# A nanobody against an Imm33-domain immunity protein

The target's chain ends in a tryptophan, a broad, greasy side chain at the very tip of the protein, and it lies within the nanobody's footprint. The target is an immunity protein Imm33 domain-containing protein from *Ornithinimicrobium*, and the binder is a single-domain antibody (VHH). Both are numbered sequentially along the chains shown, so the binder's numbers do not follow an antibody scheme.

Target sequence: MELDAARVARIYGSPLHLPDPSEMLGLAQDAREEAWPLNGLRHRPEGGACGWFVWAGEELSADPDFFRPVHVGHLATRCPSVLPYLGLAPGWRFLIAPGYEDVWCDPSLLSPVVRRW

Starting binder sequence: EVQLVESGGGVVQPGGSLRLSCAASGSIFSISTMAWYRQAPGKQRELVALIYFGGGTDSADSVKGRFTISRVNAKDTVYLQMNSLRPEDTALYYCYMRNVFNPERPRYWGQGTLVTVSS

The predicted pose of the binder on its target:
Amino acid sequence: MELDAARVARIYGSPLHLPDPSEMLGLAQDAREEAWPLNGLRHRPEGGACGWFVWAGEELSADPDFFRPVHVGHLATRCPSVLPYLGLAPGWRFLIAPGYEDVWCDPSLLSPVVRRW
Amino acid sequence: EVQLVESGGGVVQPGGSLRLSCAASGSIFSISTMAWYRQAPGKQRELVALIYFGGGTDSADSVKGRFTISRVNAKDTVYLQMNSLRPEDTALYYCYMRNVFNPERPRYWGQGTLVTVSS
């Protein structure tokens, strides 16, 4: 993951932001290797969550049960093809399939939740 | 349906203590970040303390050392222990919950519980 993630981040101009192995991400129930295309987006990390959401297909569901928390390591067995992209910084997205790769930054994902102390 | 119900507010003298509780329904408590906000009359609602999904906490400088946020996931409940209360702590205290594993980050508010600190 680390070497491939560094290459992807460099190629697309993202800062490298590897998730901590102890962190969790949101995984859609139908997301698995070969359920192409695999789609991902990253929100800001939040205490114990690395910010990634990964799903199969193009549509993101508003169903509150669409995503489940899973450890980053679970993706290695479930969807190994997404691992090189998980080092992309918050605000980044990917859409991948055999012979197809789209990686881009979506600044709207970085809309702050303002906390004033 | 998610509901947050606060309790534990009341009238207390300066220097006293109160413990606020917020019970959540809807089965997403354990995957949510919880917080307490407060709003004094004529003032903006302000964050008092939060406790992340993963258990880390933070609090406003004005309450550090006096207020402690905690959670018990088995009870779907977050608490705010308030010690050394001052008149400026008088406010309506709101429970707040954010589902961390929904990318639209839905937010839920309780109705509030009143804390009055006066002699």
């Amino acid at each position: 993951m680390e070497l491939d993630a560094a290459r992807v981040a460099r190629i697309y101009g993202s800062p490298l932001h590897l998730p901590d192995p102890s962190e969790m991400l949101g995984l859609a129930q139908d997301a698995r290797e070969e359920a192409w295309p695999l789609n991902g987006l990253r929100h800001r990390p939040e205490g114990g969550a690395c910010g990634w959401f990964v799903w199969a297909g193009e549509e993101l569901s508003a169903d509150p049960d669409f995503f489940r928390p899973v450890h980053v390591g679970h993706l290695a067995t479930r969807c190994p093809s997404v691992l090189p992209y998980l080092g992309l910084a918050p605000g980044w997205r990917f859409l991948i399939a055999p012979g197809y790769e789209d990686v881009w930054c979506d600044p709207s994902l970085l809309s702050p939740v303002v906390r004033r102390w | 349906e998610v509901q947050l119900v606060e309790s534990g507010g009341g009238v207390v003298q300066p220097g006293g203590s109160l413990r606020l509780s917020c019970a959540a329904s809807g089965s997403i408590f354990s995957i949510s970040t919880m917080a307490w906000y407060r709003q004094a009359p004529g003032k903006q609602r302000e964050l008092v303390a939060l406790i992340y999904f993963g258990g880390g906490t933070d609090s406003a400088d004005s309450v550090k050392g006096r207020f402690t946020i905690s959670r018990v996931n088995a009870k779907d409940t977050v608490y705010l222990q308030m010690n050394s209360l001052r008149p400026e702590d008088t406010a309506l205290y709101y429970c707040y919950m954010r589902n961390v594993f929904n990318p639209e980050r839905p937010r839920y508010w309780g109705q509030g519980t009143l804390v009055t600190v006066s002699s």

Nothing here was measured: the structures were predicted by computer, and each outcome was judged from the interface in those predictions.

In the starting model, the target's Trp117 sat against Leu47, Leu50, Asp58 and Ala60 of the binder. Further along, the target's Glu46 formed a salt bridge with the binder's Arg98 and a hydrogen bond with its Thr33, next to the target's flexible Gly47 and Gly48. Beyond these lay a hydrophobic patch, including the target's Phe53, Leu60 and Phe67, which received the binder's Pro103. Each variant below was built on the incumbent, meaning the best design up to that point.

## CDR2 and CDR3 at the two ends of the site

The first variant carried L50E. Leu50, in CDR2, packed on the target's Trp117 in the starting design, which was the first incumbent. Judged against that incumbent, the L50E variant's predicted hold on the target was looser. The glutamate had no reliably placed position in the model, so no new contact could be read. The likely reason is polarity: a charged side chain is a poor substitute for a greasy one against tryptophan. The incumbent stayed as it was.

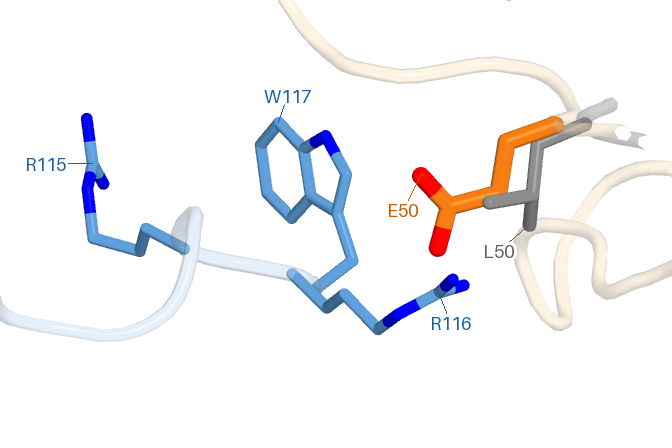
Close-up of L50E, with the old side chain in gray, the new one in orange and the target's Arg115, Arg116 and Trp117 in blue. Only one of the repeated predictions is pictured each time, with dashes for its possible hydrogen bonds; the text counts only contacts that most of the models share.

The next variant combined S59I and P103S. Ser59, at the end of CDR2, only grazed the target's Trp117. Pro103, in CDR3, packed on the target's Phe53, Leu60 and Phe67, and its backbone hydrogen-bonded to the target's His43. For this pair, binding was expected to be weaker than the incumbent's. Neither new side chain was placed with confidence. Serine is smaller and more polar than proline, which may suit the hydrophobic patch less well, but the two replacements came together and the loss cannot be assigned to either. Neither was kept.

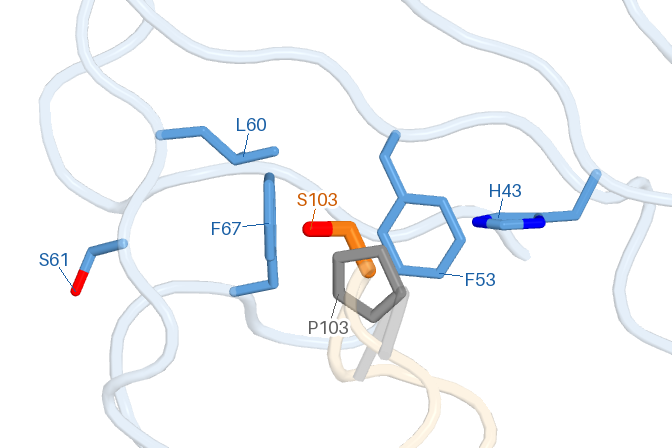
Close-up of P103S beside the target's His43, Phe53, Leu60, Ser61 and Phe67.

D58E followed, a replacement of one acid by a slightly longer one. Asp58, in CDR2, packed on the target's Trp117. The binder bearing D58E was predicted to stick to the target about as well as the incumbent. Glu58 made no lasting contact with the target, and the neighboring Ala60 of the binder also came away from Trp117. Since the charge was unchanged and the outcome barely moved, these contacts probably contributed little. The incumbent, with Asp58, was retained.

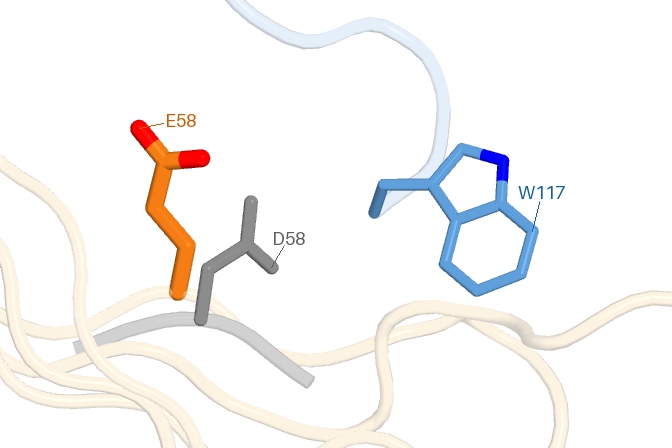
Close-up of D58E beside the target's Trp117.

Another paired variant joined T33K to S59I. Thr33, in CDR1, hydrogen-bonded to the target's Glu46, while Ser59 still just brushed Trp117. Were the binder to take on both replacements, the predicted result would be a loss of binding. Neither Lys33 nor Ile59 settled into a trustworthy position. On charge alone, lysine might have seemed a fair partner for glutamate, but Glu46 was already paired with the binder's Arg98, so a second positive charge may have had little to add. That remains a guess, because the effects of the two replacements cannot be separated. Both were dropped.

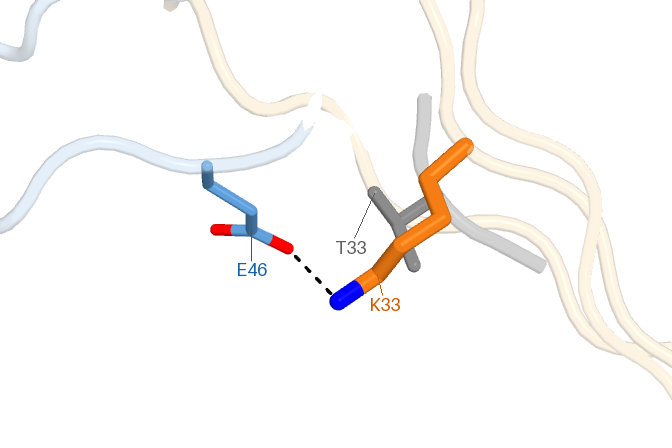
Close-up of T33K beside the target's Glu46.

P103R then tested the CDR3 proline by itself, with the same starting contacts: the backbone hydrogen bond to the target's His43 and packing on Phe53, Leu60 and Phe67. With P103R introduced, binding to the target was predicted to weaken. The arginine's position was uncertain, so the model does not show where it went. A long, charged side chain is probably a poor match for a hydrophobic patch. Pro103 stayed.

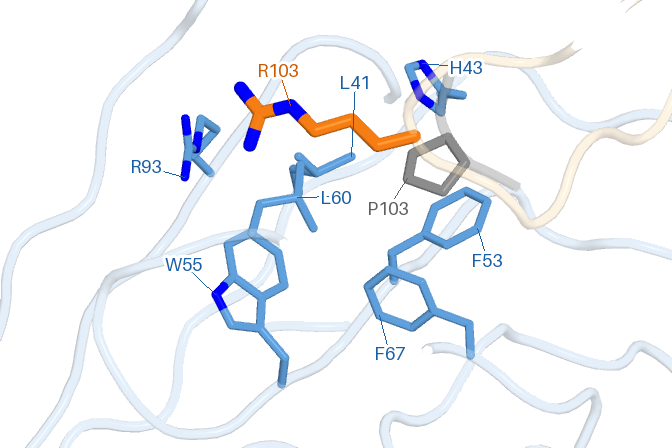
Close-up of P103R, laid onto the earlier design's pose, with the target's Leu41, His43, Phe53, Trp55, Leu60, Phe67 and Arg93.

## The glycine stretch beneath CDR2

The next variant carried G54N and R107D. Gly54, in CDR2, shared a backbone-to-backbone hydrogen bond with the target's Gly47. Arg107, late in CDR3, had no steady contact with the target. Judged against the incumbent, this variant's predicted hold was firmer. The Asn54 side chain now hydrogen-bonded to the backbone of Gly47 and packed on that residue, while Asp107 still touched nothing consistently. Asparagine offers a polar side chain where glycine has none, which may have helped, but no variant tested the two replacements apart. Both were carried forward in the new incumbent.

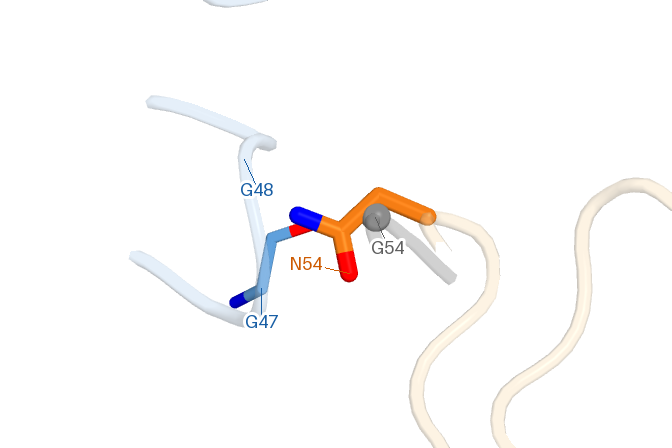
Close-up of G54N beside the target's Gly47 and Gly48.

P103G came next. In the new incumbent, Pro103 packed on the target's Leu41, Phe53, Leu60 and Phe67 and kept its backbone hydrogen bond to His43. For the P103G variant, binding was expected to be far weaker than the incumbent's. The backbone hydrogen bond survived, but the packing disappeared. Elsewhere, the binder's Glu104 packed on the target's Ala62 and its Arg105 hydrogen-bonded to His43, while its Ile31 lost the target's Pro69. Glycine has no side chain with which to cover the patch, and the hydrogen bond evidently did not make up for that. The proline was retained.

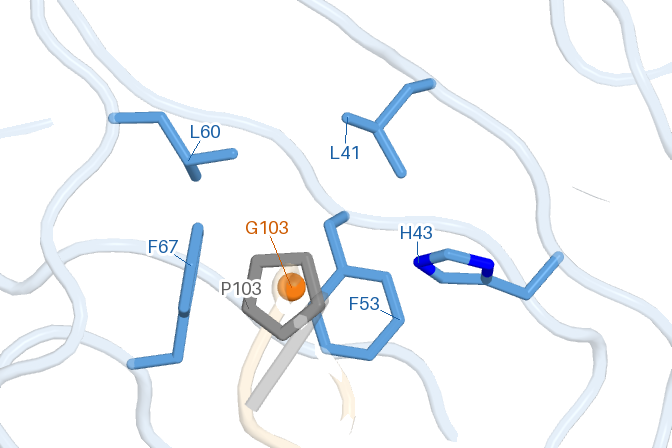
Close-up of P103G beside the target's Leu41, His43, Phe53, Leu60 and Phe67.

Y52T turned to the CDR2 tyrosine that packed on the target's Glu46 and Gly47. The binder bearing Y52T was predicted to stick to the target worse than the incumbent. Thr52 still packed on Gly47 but no longer reached Glu46, and the binder's Asn54 lost both its hydrogen bond to Gly47 and its packing there. Threonine is much smaller than tyrosine and probably covers too little of this surface. Tyr52 was kept.

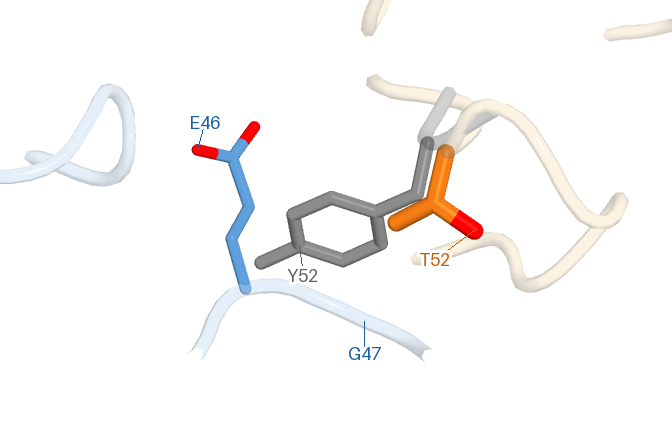
Close-up of Y52T beside the target's Glu46 and Gly47.

A further variant paired Y52S with Y96V. Tyr52 made the contacts just described; Tyr96, at the start of CDR3, had no steady contact with the target. Were the binder to take on this pair, the predicted result would be a large loss of binding. Neither new side chain was confidently placed. Serine, like threonine, is small and lacks an aromatic ring, which fits a loss at position 52, but Y96V may have contributed as well. The incumbent was unchanged.

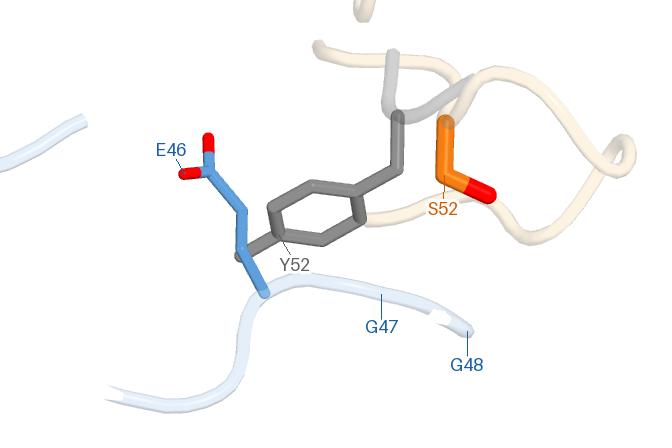
Close-up of Y52S beside the target's Glu46, Gly47 and Gly48.

F53I replaced the next CDR2 residue, a phenylalanine that packed on the target's Gly47, Gly48 and Ala49. With F53I introduced, binding to the target was predicted to improve. Ile53 packed only on Gly48. The binder's Asn54 gained packing on Gly48 but lost its side-chain hydrogen bond to Gly47, and Ile31 let go of Pro69. On balance contacts were lost, so they do not explain the gain; isoleucine's smaller bulk may simply suit this spot. Ile53 joined Asn54 and Asp107 in the incumbent.

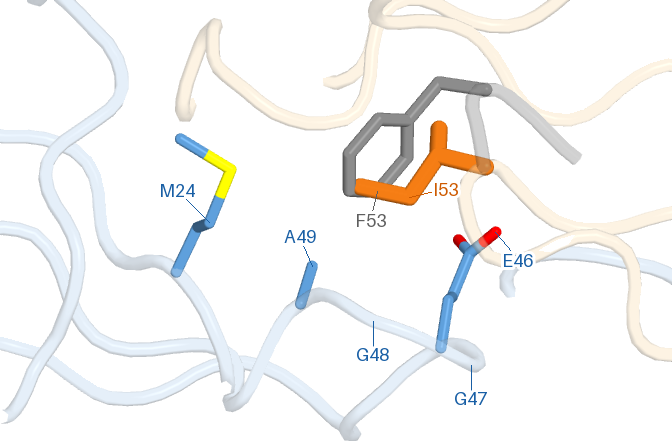
Close-up of F53I beside the target's Met24, Glu46, Gly47, Gly48 and Ala49.

## Between the tryptophan and the hydrophobic patch

S59A examined position 59 alone. Ser59 made only marginal contact with the target's Trp117. Judged against the incumbent, the S59A variant's predicted hold was neither firmer nor looser. Ala59 had no steady contact with the target. One small side chain had replaced another where little was at stake, which probably accounts for the flat result. Ser59 stayed.

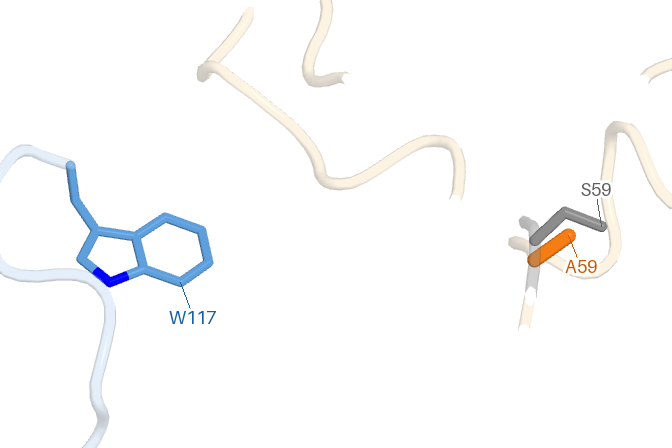
Close-up of S59A beside the target's Trp117.

Y52M returned to the tyrosine on the target's Glu46 and Gly47, this time with a longer, flexible side chain. For the Y52M variant, binding was expected to be weaker than the incumbent's. Met52 held on to Gly47 but not Glu46. The binder's Ile53 moved its packing from Gly48 to Gly47, and Asn54 lost Gly48. Methionine has reasonable length but no aromatic ring, so the ring itself may matter here. Tyr52 remained.

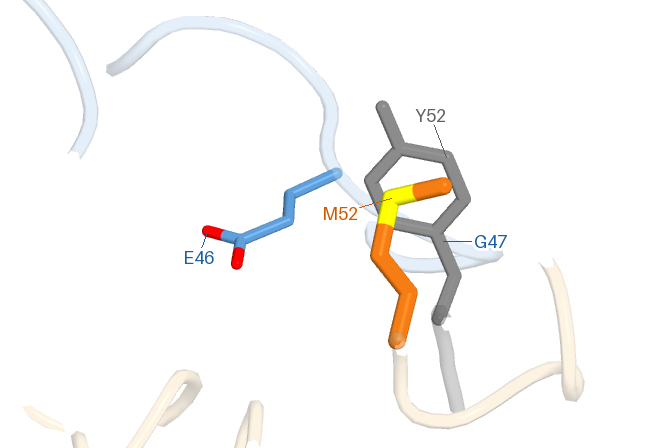
Close-up of Y52M beside the target's Glu46 and Gly47.

P103D placed an acid at the CDR3 proline, which in this incumbent packed on the target's Phe53 and Phe67 and hydrogen-bonded to His43 through its backbone. The binder bearing P103D was predicted to stick to the target worse than the incumbent. Asp103 nevertheless kept all of those contacts and added Leu60. The contact list therefore does not account for the loss; the likelier cause is the cost of setting a negative charge against hydrophobic side chains. The proline was kept.

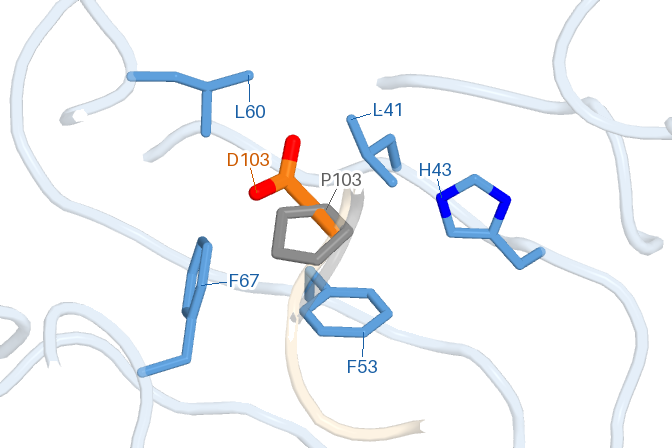
Close-up of P103D beside the target's Leu41, His43, Phe53, Leu60 and Phe67.

F101W exchanged one aromatic residue for a larger one. Phe101, in CDR3, packed on the target's Met24, Leu25, Ala49 and Pro69. Were the binder to take on F101W, the predicted result would be a large loss of binding. Trp101 had no dependable position in the model. Its extra bulk may not fit the space that phenylalanine filled. Phe101 was retained.

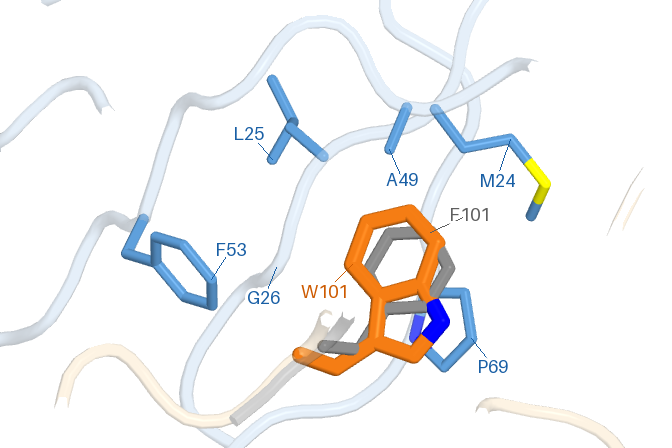
Close-up of F101W beside the target's Met24, Leu25, Gly26, Ala49, Phe53 and Pro69.

## The tip of CDR3 and the edge of CDR2

N99R changed a CDR3 residue that had made no steady contact with the target. With N99R introduced, binding to the target was predicted to improve greatly. The Arg99 side chain formed a salt bridge with the target's Asp65 and a hydrogen bond to the backbone of Pro64. At the same time, the binder's Tyr37 packed on the target's Arg115 and hydrogen-bonded to its backbone, and Tyr96 packed on Arg115 too. Pro103 lost its backbone hydrogen bond to His43. The attraction between arginine and an acid that the binder had not been using is the most natural explanation. Arg99 entered the incumbent.

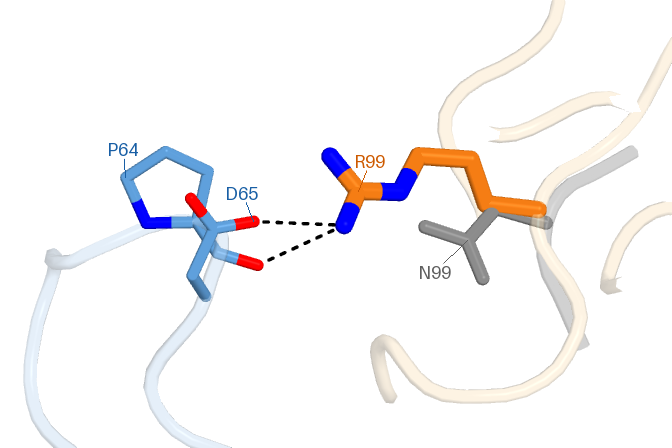
Close-up of N99R beside the target's Pro64 and Asp65.

D58E was then tried again in this altered setting, where Asp58 no longer had a steady contact with the target. Judged against the incumbent, the D58E variant's predicted hold was neither firmer nor looser. Glu58 just grazed the target's Arg116, while the binder's Trp109 lost its packing on Arg115. An acid near an arginine is reasonable chemistry, but so slight a contact probably adds little. Asp58 stayed.

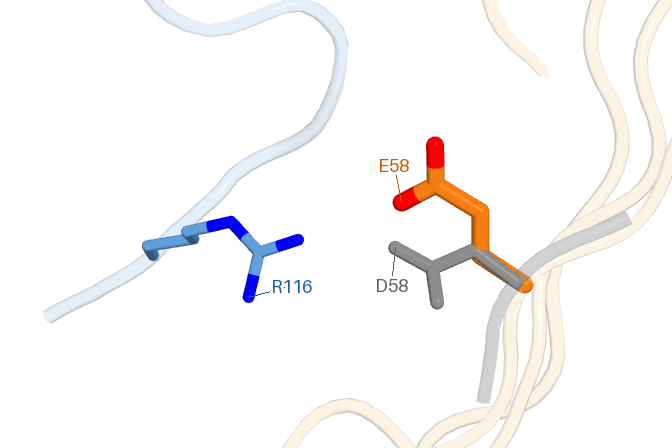
Close-up of D58E beside the target's Arg116.

## The assembled interface

The best design overall was the N99R variant, which carries F53I, G54N, N99R and R107D relative to the start. Its predicted binding was far better than the starting design's, and its interface was modelled with confidence.

Final binder sequence: EVQLVESGGGVVQPGGSLRLSCAASGSIFSISTMAWYRQAPGKQRELVALIYINGGTDSADSVKGRFTISRVNAKDTVYLQMNSLRPEDTALYYCYMRRVFNPERPDYWGQGTLVTVSS

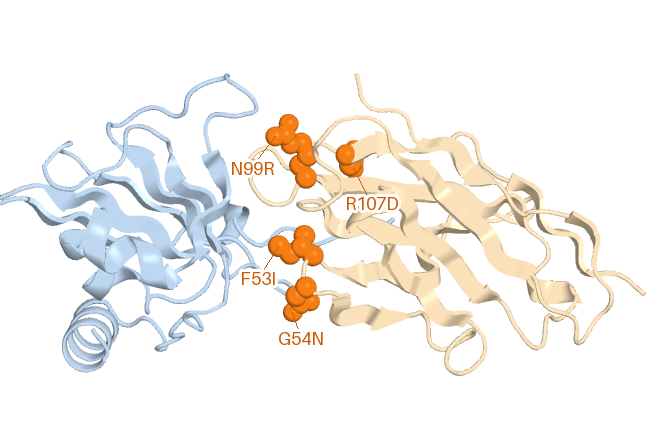
The whole final complex, with the target in pale blue, the binder in pale orange and the side chains that differ from the start shown as orange spheres.

In this model the binder's Leu47 and Leu50 packed on the target's Val114, while its Tyr37, Arg45 and Trp109 covered Trp117. Asp107 now formed a salt bridge with the target's Arg115.

## What this target wants from a binder

The predictions favor matching each part of the site in kind. Against the target's Phe53 and Phe67, position 103 wants proline: glycine, arginine and aspartate each did worse alone, as did serine in a pair. Position 101 wants phenylalanine, and tryptophan appears too large. Position 50 favors a hydrophobic residue such as leucine over glutamate.

Over the target's Glu46 and Gly47, position 52 wants tyrosine. Threonine and methionine fell short, and serine did so alongside a second change. Beside it, isoleucine is favored over phenylalanine at 53. Asparagine at 54 and aspartate at 107 arrived together, so their separate worth is unknown, though both touch the target in the final model.

The clearest opportunity was charge: arginine at 99 to meet the target's Asp65, alongside Arg98 on Glu46. Position 58 accepts either acid, and position 59 accepts serine or alanine. Isoleucine at 59 and lysine at 33 appeared only in losing pairs, so the case against each is unproven. Above all, the predictions advise against putting charge on the hydrophobic patch or trimming the side chains that cover it.